# Shaping an antibody interface against KhpA

KhpA is a bacterial RNA-binding protein. The site considered here combines a stretch of helix, neighboring strands, and loops rich in arginine. The binder is an antibody Fv, made of heavy-chain and light-chain variable domains. All structures and binding effects described here are computed; none is measured.

Target sequence: MKELVEKIVQALVDYPEEVRVREIEGPRTNIVEIRVSKPDIGKLIGRAGKNISALRIIVAGAGKGRRYMVEVVEEDRPLSQERQSQEDRNQETD

Starting Fv: VH: QVQLQQSGAELMKPGASVKISCKSTGYISTISFMEWIKQRPGHGLEWIGEINPGYGVTNYNEKFKGKATFTADTSSNTAYMQLSSLTFEDSAVYYCARSEGPSTLGAMAYWGQGTSVTVSS VL: DIVMTQSPSSLSASLGGRVTITCKASQDVLRYVGWYQHRPGKGPRLLIHYASKLQPGIPSRFSGGGSGRDYSFNISNLEPEDIATYYCLQLIGDSTFGGGTKLEIK

This is the structural model for those sequences.
């Protein structure tokens, strides 16, 4: 799933070299976290969230009955990667 | 508009099995899950597990493994839960709910009306 | 299992008032929390998903928020149809509900 999502997201953004995808496998649910450069967040999400919604549909179909949750993760520290606490992250994007 | 219609109330004896149906009025996509939830009288909601009807993939709460069995018939848009070896603790209202990943990130957007199961000697 | 500790277990409030319900998870649930309304004699209804996203057709007087382990749910301008039991639900593990909050309106 990670490689598929990487290729799709790289095609949507201006800085494909900055795309990072992490897949977290669980016993019930797989989580796919997507990081892109800050200027590219809007391109990934798309107007009214249409791009991210389409990506979630594709991932769900490719998952062949496995539950996938796909989320865009925003980081404010592009040069020094330190994972912020969950209270510091805003998950809501346009 | 999706609506979920559950089968009627059941009065059962200990040791028996019961099968509850949940029929969707709308198309069940291959990305949807049918969830099953238990509520004993005076208690809260408890997740039993889920089935993806399109692929037949199931996930059970460990507490209900061996108690509940999920099946689905996509041609009739109906999911089923069988409860085996009934005891008094299985007396509850059982709900089906449909979750869809893309629009609600796995939240249970549509709910059935509930099916009452009473186990008594 | 991820435990969702919901508070309070019951509330009594006046019409037009405001109430707050909280859920604390035993671990980070990454905002995969929904809030559900269960009116007597009806099936539950999804109000809010992903901690803060309001479902279509749900009045804006319902709201939610939080992150990590700590989540909140608010009802403003209370109306008689808000008499119900409310539940949080986490979705990232085997799904677990909070214990519920019974809301009564005077």
């Amino acid at each position: 799933m990670k490689e598929l999502v990487e290729k799709i997201v790289q095609a949507l953004v201006d800085y494909p070299e900055e795309v990072r995808v992490r897949e977290i496998e669980g016993p019930r649910t797989n989580i796919v976290e997507i990081r892109v450069s800050k200027p590219d967040i809007g391109k990934l999400i798309g107007r009214a969230g249409k791009n991210i919604s389409a990506l979630r549909i594709i991932v769900a179909g490719a998952g062949k009955g496995r539950r996938y949750m796909v989320e865009v993760v925003e980081e404010d520290r592009p040069l020094s990667q330190e994972r912020q606490s969950q209270e510091d992250r805003n998950q809501e994007t346009d | 508009q999706v609506q979920l219609q559950q089968s009627g109330a059941e009065l059962m004896k200990p040791g028996a099995s019961v099968k509850i149906s949940c029929k969707s009025t709308g198309y069940i996509s291959t990305i949807s899950f049918m969830e099953w939830i238990k509520q004993r009288p005076g208690h809260g909601l408890e997740w039993i597990g889920e089935i993806n009807p399109g692929y037949g993939v199931t996930n059970y709460n460990e507490k209900f493994k061996g108690k509940a069995t999920f099946t689905a018939d996509t041609s009739s848009n109906t999911a089923y839960m069988q409860l085996s070896s009934l005891t008094f603790e299985d007396s509850a209202v059982y709900y089906c709910a449909r979750s869809e990943g893309p629009s609600t990130l796995g939240a249970m957007a549509y709910w059935g009306q509930g099916t009452s199961v009473t186990v008594s000697s | 299992d991820i435990v969702m500790t919901q508070s309070p277990s019951s509330l009594s409030a006046s019409l037009g008032g405001r109430v707050t319900i909280t859920c604390k998870a035993s671990q980070d649930v990454l905002r995969y929390v929904g809030w559900y309304q269960h009116r007597p004699g009806k099936g539950p209804r999804l109000l809010i998903h992903y901690a803060s996203k309001l479902q279509p057709g749900i009045p804006s007087r319902f709201s939610g928020g939080g992150s990590g382990r700590d989540y909140s749910f608010n009802i403003s301008n209370l109306e008689p149809e808000d008499i119900a039991t409310y539940y949080c639900l986490q979705l990232i593990g085997d799904s677990t509900f909070g214990g519920g909050t019974k809301l009564e309106i005077k």

Residues are numbered sequentially along each chain, not by an antibody convention. In the starting model, heavy-chain Glu35 and Glu50 form salt bridges with target Arg28 and Arg67, while CDR-H2 covers target Lys64 and Gly65. This Fv is the first lead.

## 1. Heavy-chain Phe33Asp/Asn52Ser

Per the model, binding after Phe33Asp/Asn52Ser moves sharply downward relative to the current lead. In the lead, Phe33 of CDR-H1 lies against target Arg67, and Asn52 of CDR-H2 against target Gly65. The variant cannot be placed reliably, so its contacts are unknown. Aspartate complements arginine's charge but lacks a ring's broad face, which may explain the loss, although either replacement could be responsible. Neither is kept.

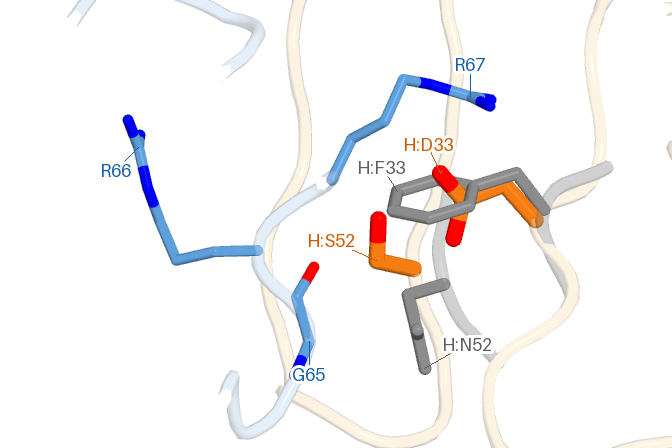
Heavy-chain Phe33Asp/Asn52Ser is overlaid on the earlier pose near target Gly65, Arg66 and Arg67, with old side chains gray, new ones orange and target residues blue. Only one of the repeated predictions is pictured each time, with dashes for its possible hydrogen bonds; the text follows the consensus of the predictions, so the two can differ.

## 2. Heavy-chain Ser99Asp

Consider Ser99Asp, in CDR-H3. Predicted affinity is neither clearly raised nor lowered. Serine hydrogen-bonds to target Arg67, whereas aspartate, in a shifted pose, only grazes it and forms no salt bridge. New contacts elsewhere, with target Arg66 and Met69, bring no net benefit, and the lead stands.

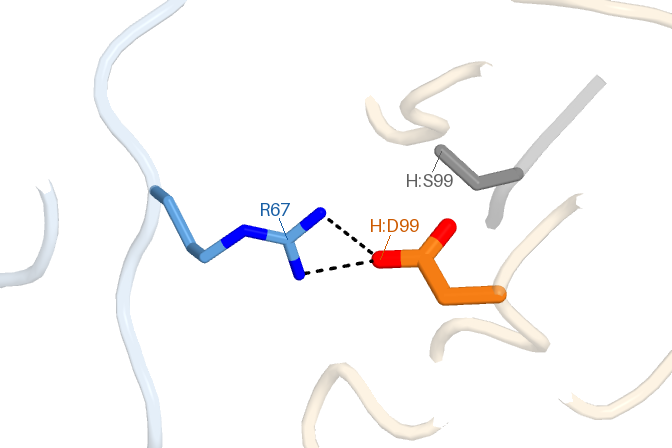
Heavy-chain Ser99Asp is shown with target Arg67.

## 3. Heavy-chain Ile31Val and light-chain Tyr50Val

The Ile31Val/Tyr50Val variant gives predicted parity with the current lead. Although the pose shifts, valine in CDR-H1 preserves isoleucine's hydrophobic contact with target Ala60. In CDR-L2, Tyr50 only brushes target Glu71, so little seems lost when valine makes no lasting contact. The lead is unchanged.

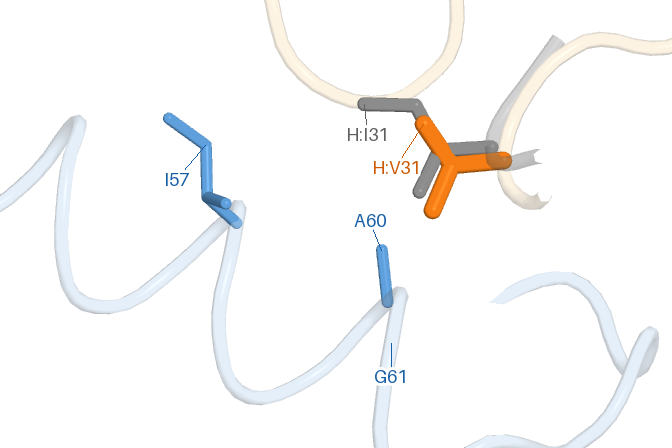
Heavy-chain Ile31Val is shown with target Ile57, Ala60 and Gly61.

## 4. Heavy-chain Phe33Leu/Tyr55Gly

The computed effect of Phe33Leu/Tyr55Gly is strongly unfavorable for binding. Two rings disappear: one against target Arg67, and one, in CDR-H2, against target Lys64 and Gly65. Glycine may also loosen its loop. No dependable pose emerges, and the two effects cannot be separated. Both replacements are dropped.

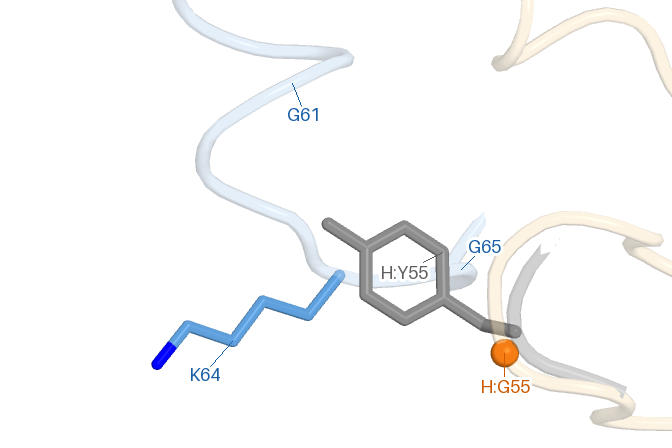
Heavy-chain Tyr55Gly is overlaid on the earlier pose near target Gly61, Lys64 and Gly65.

## 5. Heavy-chain Ser99Arg

Ser99Arg behaves in the model as a severely compromised binder. A small hydrogen-bond partner of target Arg67 becomes a long, positively charged side chain. Repulsion and crowding are plausible causes, though there is no trustworthy pose to confirm them. Serine stays.

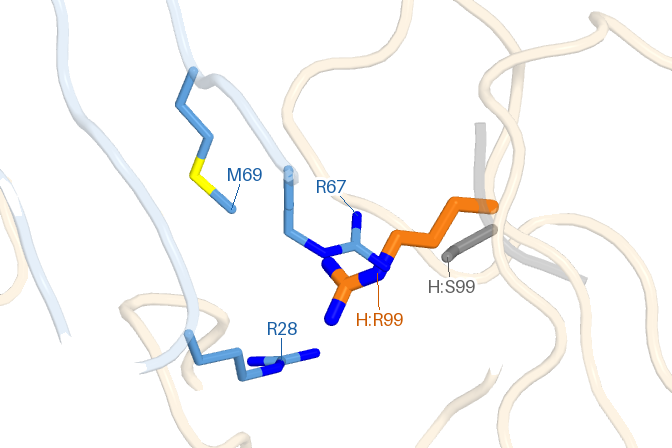
Heavy-chain Ser99Arg is overlaid on the earlier pose near target Arg28, Arg67 and Met69.

## 6. Heavy-chain Phe33Leu/Pro102Asp and light-chain Asp94Asn

Phe33Leu/Pro102Asp/Asp94Asn appears to impair predicted binding. Leu33 still meets target Arg67. In CDR-H3, Asp102 keeps proline's contact with target Arg56 and adds a backbone hydrogen bond, while position 94 of CDR-L3 remains at the fringe of target Arg28. The shifted pose gains backbone hydrogen bonds elsewhere but separates heavy-chain Asn59 from Arg28. Extra hydrogen bonds thus guarantee nothing; losing the Phe33 ring may outweigh them. The design is set aside.

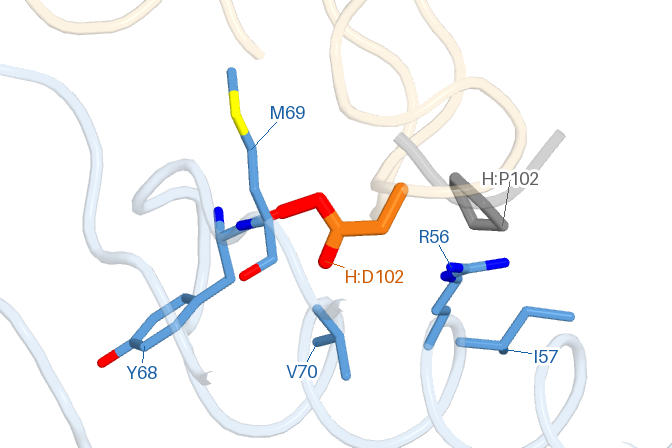
Heavy-chain Pro102Asp is shown with target Arg56, Ile57, Tyr68, Met69 and Val70.

## 7. Heavy-chain Pro102Val

Per the model, binding after Pro102Val moves upward. Proline rests against target Arg56; as the pose shifts, valine settles against target Ile57. Pairing two branched hydrophobic side chains plausibly offsets the lost contact between heavy-chain Asn52 and target Gly65. This design becomes the current lead.

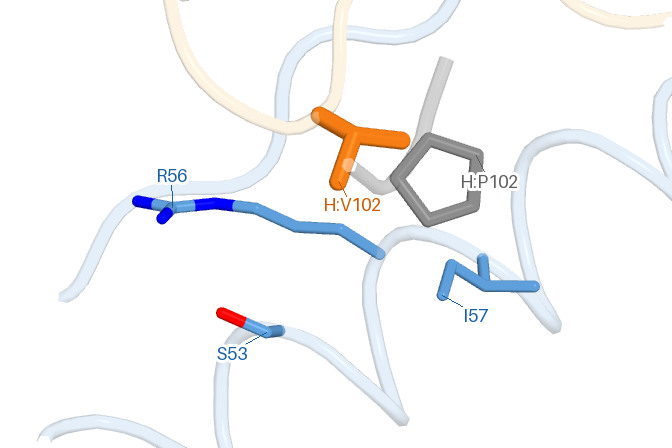
Heavy-chain Pro102Val is shown with target Ser53, Arg56 and Ile57.

## 8. Heavy-chain Ala109Glu and light-chain Asp28Asn/Leu91Val

Consider Ala109Glu/Asp28Asn/Leu91Val. Relative to the current lead, predicted affinity is raised. Direct contacts do not explain why: positions 109 in CDR-H3 and 28 in CDR-L1 have no persistent partner before or after, and position 91 in CDR-L3 still only skims target Arg28, Thr29 and Met69.

The effect may be indirect. Light-chain Tyr32 gains a hydrogen bond to target Glu71, light-chain Ile92 reaches target Met69, and heavy-chain Asn52 returns to target Gly65. Meanwhile, light-chain Tyr32 and Tyr50 lose contact with target Ile31 and Glu71, respectively. All three replacements are carried forward.

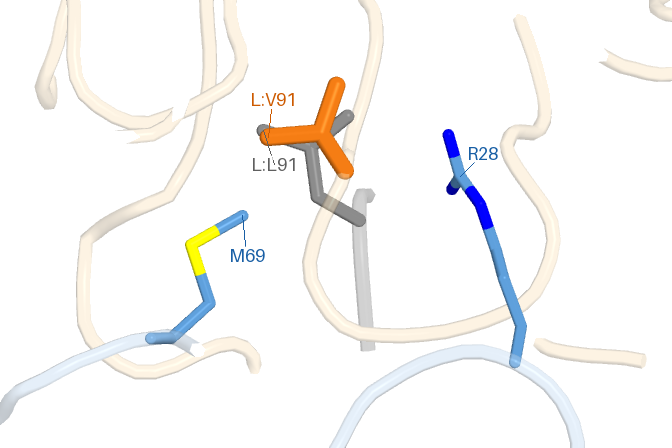
Light-chain Leu91Val is shown with target Arg28 and Met69.

## 9. Heavy-chain Ser99Asp/Val102Pro

Ser99Asp/Val102Pro yields a predicted affinity gain. The pose shifts, and Asp99 forms a salt bridge with target Arg67 in place of serine's hydrogen bond. The restored proline keeps the contacts valine now has with target Arg56 and Ile57, and adds Ala60.

The same Asp99 and Pro102 give no advantage in design 2, which lacks only the replacements of design 8. Those replacements may help position aspartate for charge pairing, a reminder that a residue's value depends on its surroundings. This design becomes the current lead.

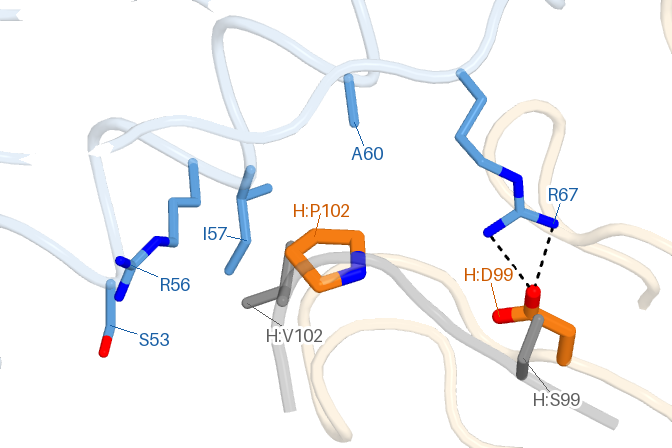
Heavy-chain Ser99Asp/Val102Pro is shown with target Arg56, Ile57, Ala60 and Arg67.

## 10. Heavy-chain Val57Trp and light-chain Tyr32Lys/Gly93Leu

The modelled effect of Val57Trp/Tyr32Lys/Gly93Leu is unfavorable. Position 57 in CDR-H2 moves from target Gly65 to Arg66. In CDR-L1, Tyr32 touches target Met69 and hydrogen-bonds to Glu71; lysine instead forms a salt bridge with Glu71 but approaches the like charge of target Arg56. Leu93 in CDR-L3 retains glycine's backbone hydrogen bond to target Arg28 and adds contacts with target Thr29, Ile31 and Met69.

In the shifted pose, Arg28 gains a hydrogen bond to the backbone of light-chain Asp94 but loses its salt bridge with heavy-chain Glu35. That loss and the repulsion may outweigh the gains. The lead stands.

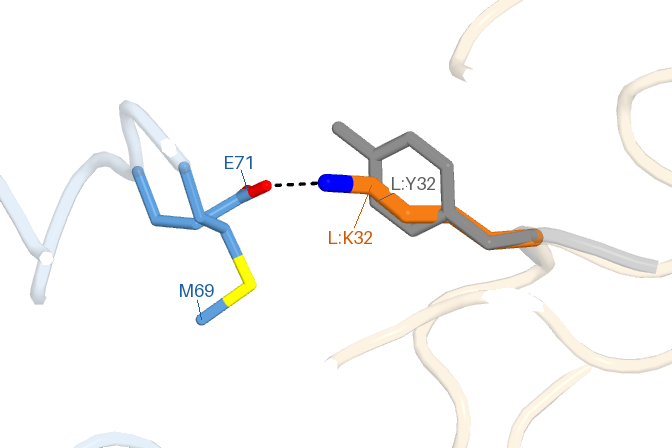
Light-chain Tyr32Lys is shown with target Met69 and Glu71, with the old binder overlaid on the new pose.

## 11. Light-chain Val91Ser

Val91Ser is predicted to behave much like the current lead. Valine lightly touches target Arg28 and Met69, and serine only Arg28. So marginal a contact probably explains why a polar side chain is tolerated. Valine is retained.

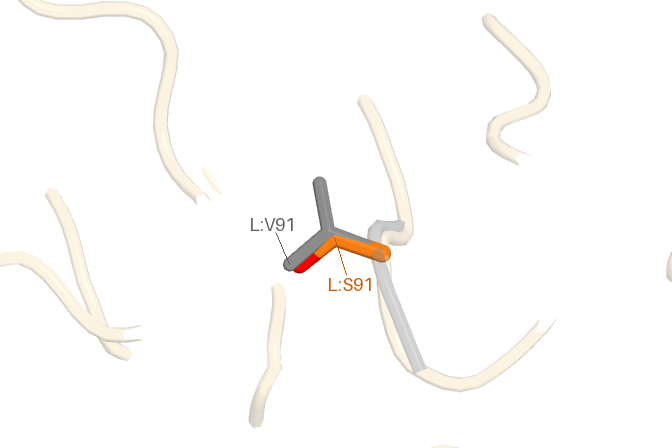
Light-chain Val91Ser is shown with the old binder overlaid on the new pose and no target residue near enough to draw.

## 12. Heavy-chain Pro102Ser and light-chain Ile92Thr

Pro102Ser/Ile92Thr appears to have little effect on computed binding. In a shifted pose, serine trades proline's packing along the helix for a hydrogen bond to the backbone of target Arg56 and contact with target Tyr68. Heavy-chain Ser103 takes over target Ile57, perhaps compensating. In CDR-L3, threonine meets target Met69 as isoleucine does. Neither replacement is adopted.

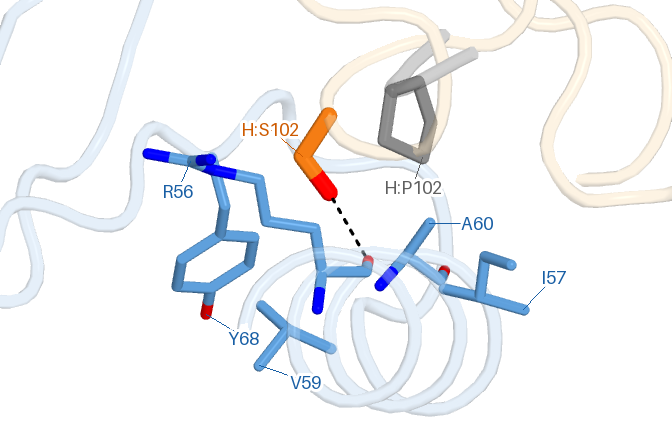
Heavy-chain Pro102Ser is shown with target Arg56, Ile57, Ala60 and Tyr68.

## 13. Heavy-chain Phe33Ile/Glu35Asp

Per the model, binding after Phe33Ile/Glu35Asp moves far downward. Both CDR-H1 positions withdraw from target Arg67: isoleucine scarcely reaches it, and aspartate, one methylene shorter than glutamate, keeps only the salt bridge with target Arg28. Reach appears to matter as well as charge, though neither replacement is tested alone. Both are discarded.

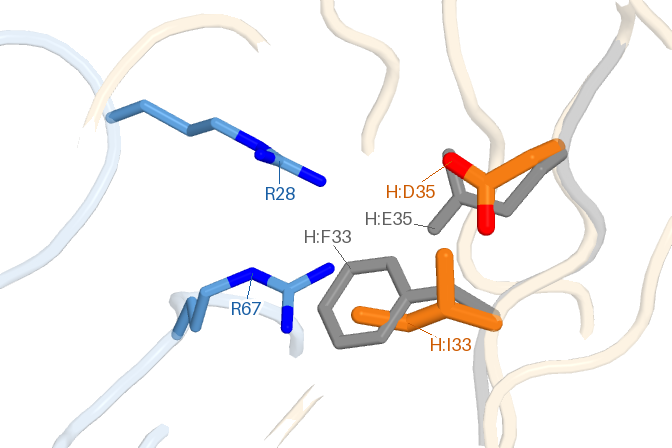
Heavy-chain Phe33Ile/Glu35Asp is shown with target Arg28 and Arg67, with the old binder overlaid on the new pose.

## 14. Heavy-chain Leu105Gln and light-chain Ile92Thr/Asp94Phe

Consider Leu105Gln/Ile92Thr/Asp94Phe. Expected affinity stays about level. Glutamine in CDR-H3 loosens leucine's contact with target Arg56, while threonine again preserves that with target Met69. Phenylalanine lies against target Pro27 and Arg28, where aspartate only grazes the latter. These changes may cancel, and the lead is kept.

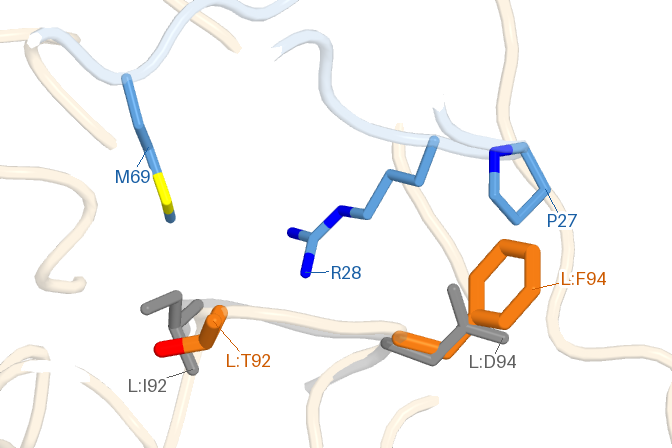
Light-chain Ile92Thr/Asp94Phe is shown with target Pro27, Arg28 and Met69.

## 15. Heavy-chain Phe33Tyr

Phe33Tyr gives predicted parity with the current lead. The ring remains against target Arg67, and tyrosine adds hydrogen bonds to the backbone of target Gly65 and Arg67. Any benefit may be offset by stripping water from the hydroxyl, or by light-chain Leu30 losing contact with target Glu71. Phenylalanine stays.

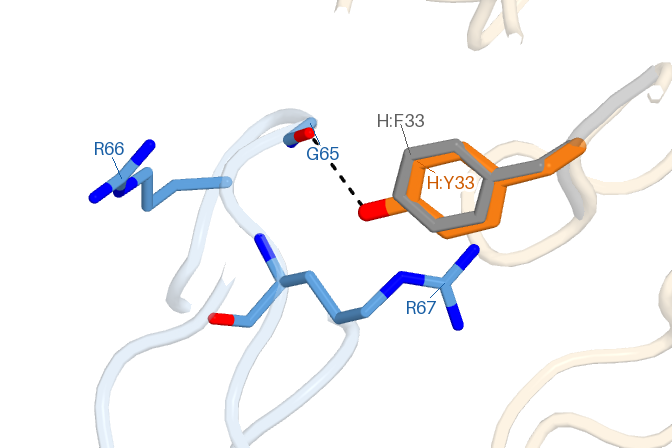
Heavy-chain Phe33Tyr is shown with target Gly65, Arg66 and Arg67, with the old binder overlaid on the new pose.

## What KhpA asks of a binder

The best overall is design 9, predicted to bind far better than the starting Fv. It carries heavy-chain Ser99Asp/Ala109Glu and light-chain Asp28Asn/Leu91Val, and its interface is modelled with confidence.

Final Fv: VH: QVQLQQSGAELMKPGASVKISCKSTGYISTISFMEWIKQRPGHGLEWIGEINPGYGVTNYNEKFKGKATFTADTSSNTAYMQLSSLTFEDSAVYYCARDEGPSTLGAMEYWGQGTSVTVSS VL: DIVMTQSPSSLSASLGGRVTITCKASQNVLRYVGWYQHRPGKGPRLLIHYASKLQPGIPSRFSGGGSGRDYSFNISNLEPEDIATYYCLQVIGDSTFGGGTKLEIK

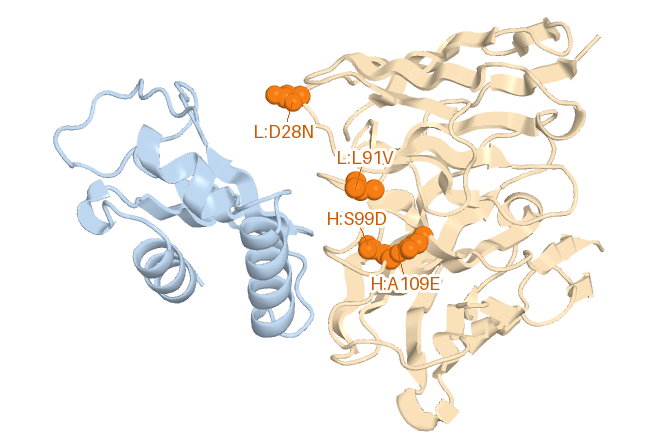
The final complex shows the target in pale blue and the binder in pale orange, with side chains that differ from the start as orange spheres.

The predictions favor acidic side chains that reach the target's loop arginines: heavy-chain Glu35 and Glu50 for both Arg28 and Arg67, and heavy-chain Asp99 for Arg67. They also appear to favor an aromatic ring at heavy-chain position 33. Tyrosine serves as well as phenylalanine, and every design without the ring fares worse, although each carries other replacements too.

Around this center, heavy-chain Tyr55 covers target Lys64 and Gly65, light-chain Tyr32 engages target Met69 and Glu71, and light-chain Gly93 and Ser95 hydrogen-bond to target Arg28. Heavy-chain position 102 suits a compact, uncharged residue against the helix, with the choice depending on context. Light-chain positions 91 and 92 tolerate small polar side chains.

The predictions argue against placing positive charge near target Arg67 and, less certainly, near Arg56. They also disfavor designs that shorten heavy-chain Glu35 or strip rings from the main contacts. Added contacts elsewhere do not reliably improve predicted binding, so those around target Arg28 and Arg67 are the first to preserve.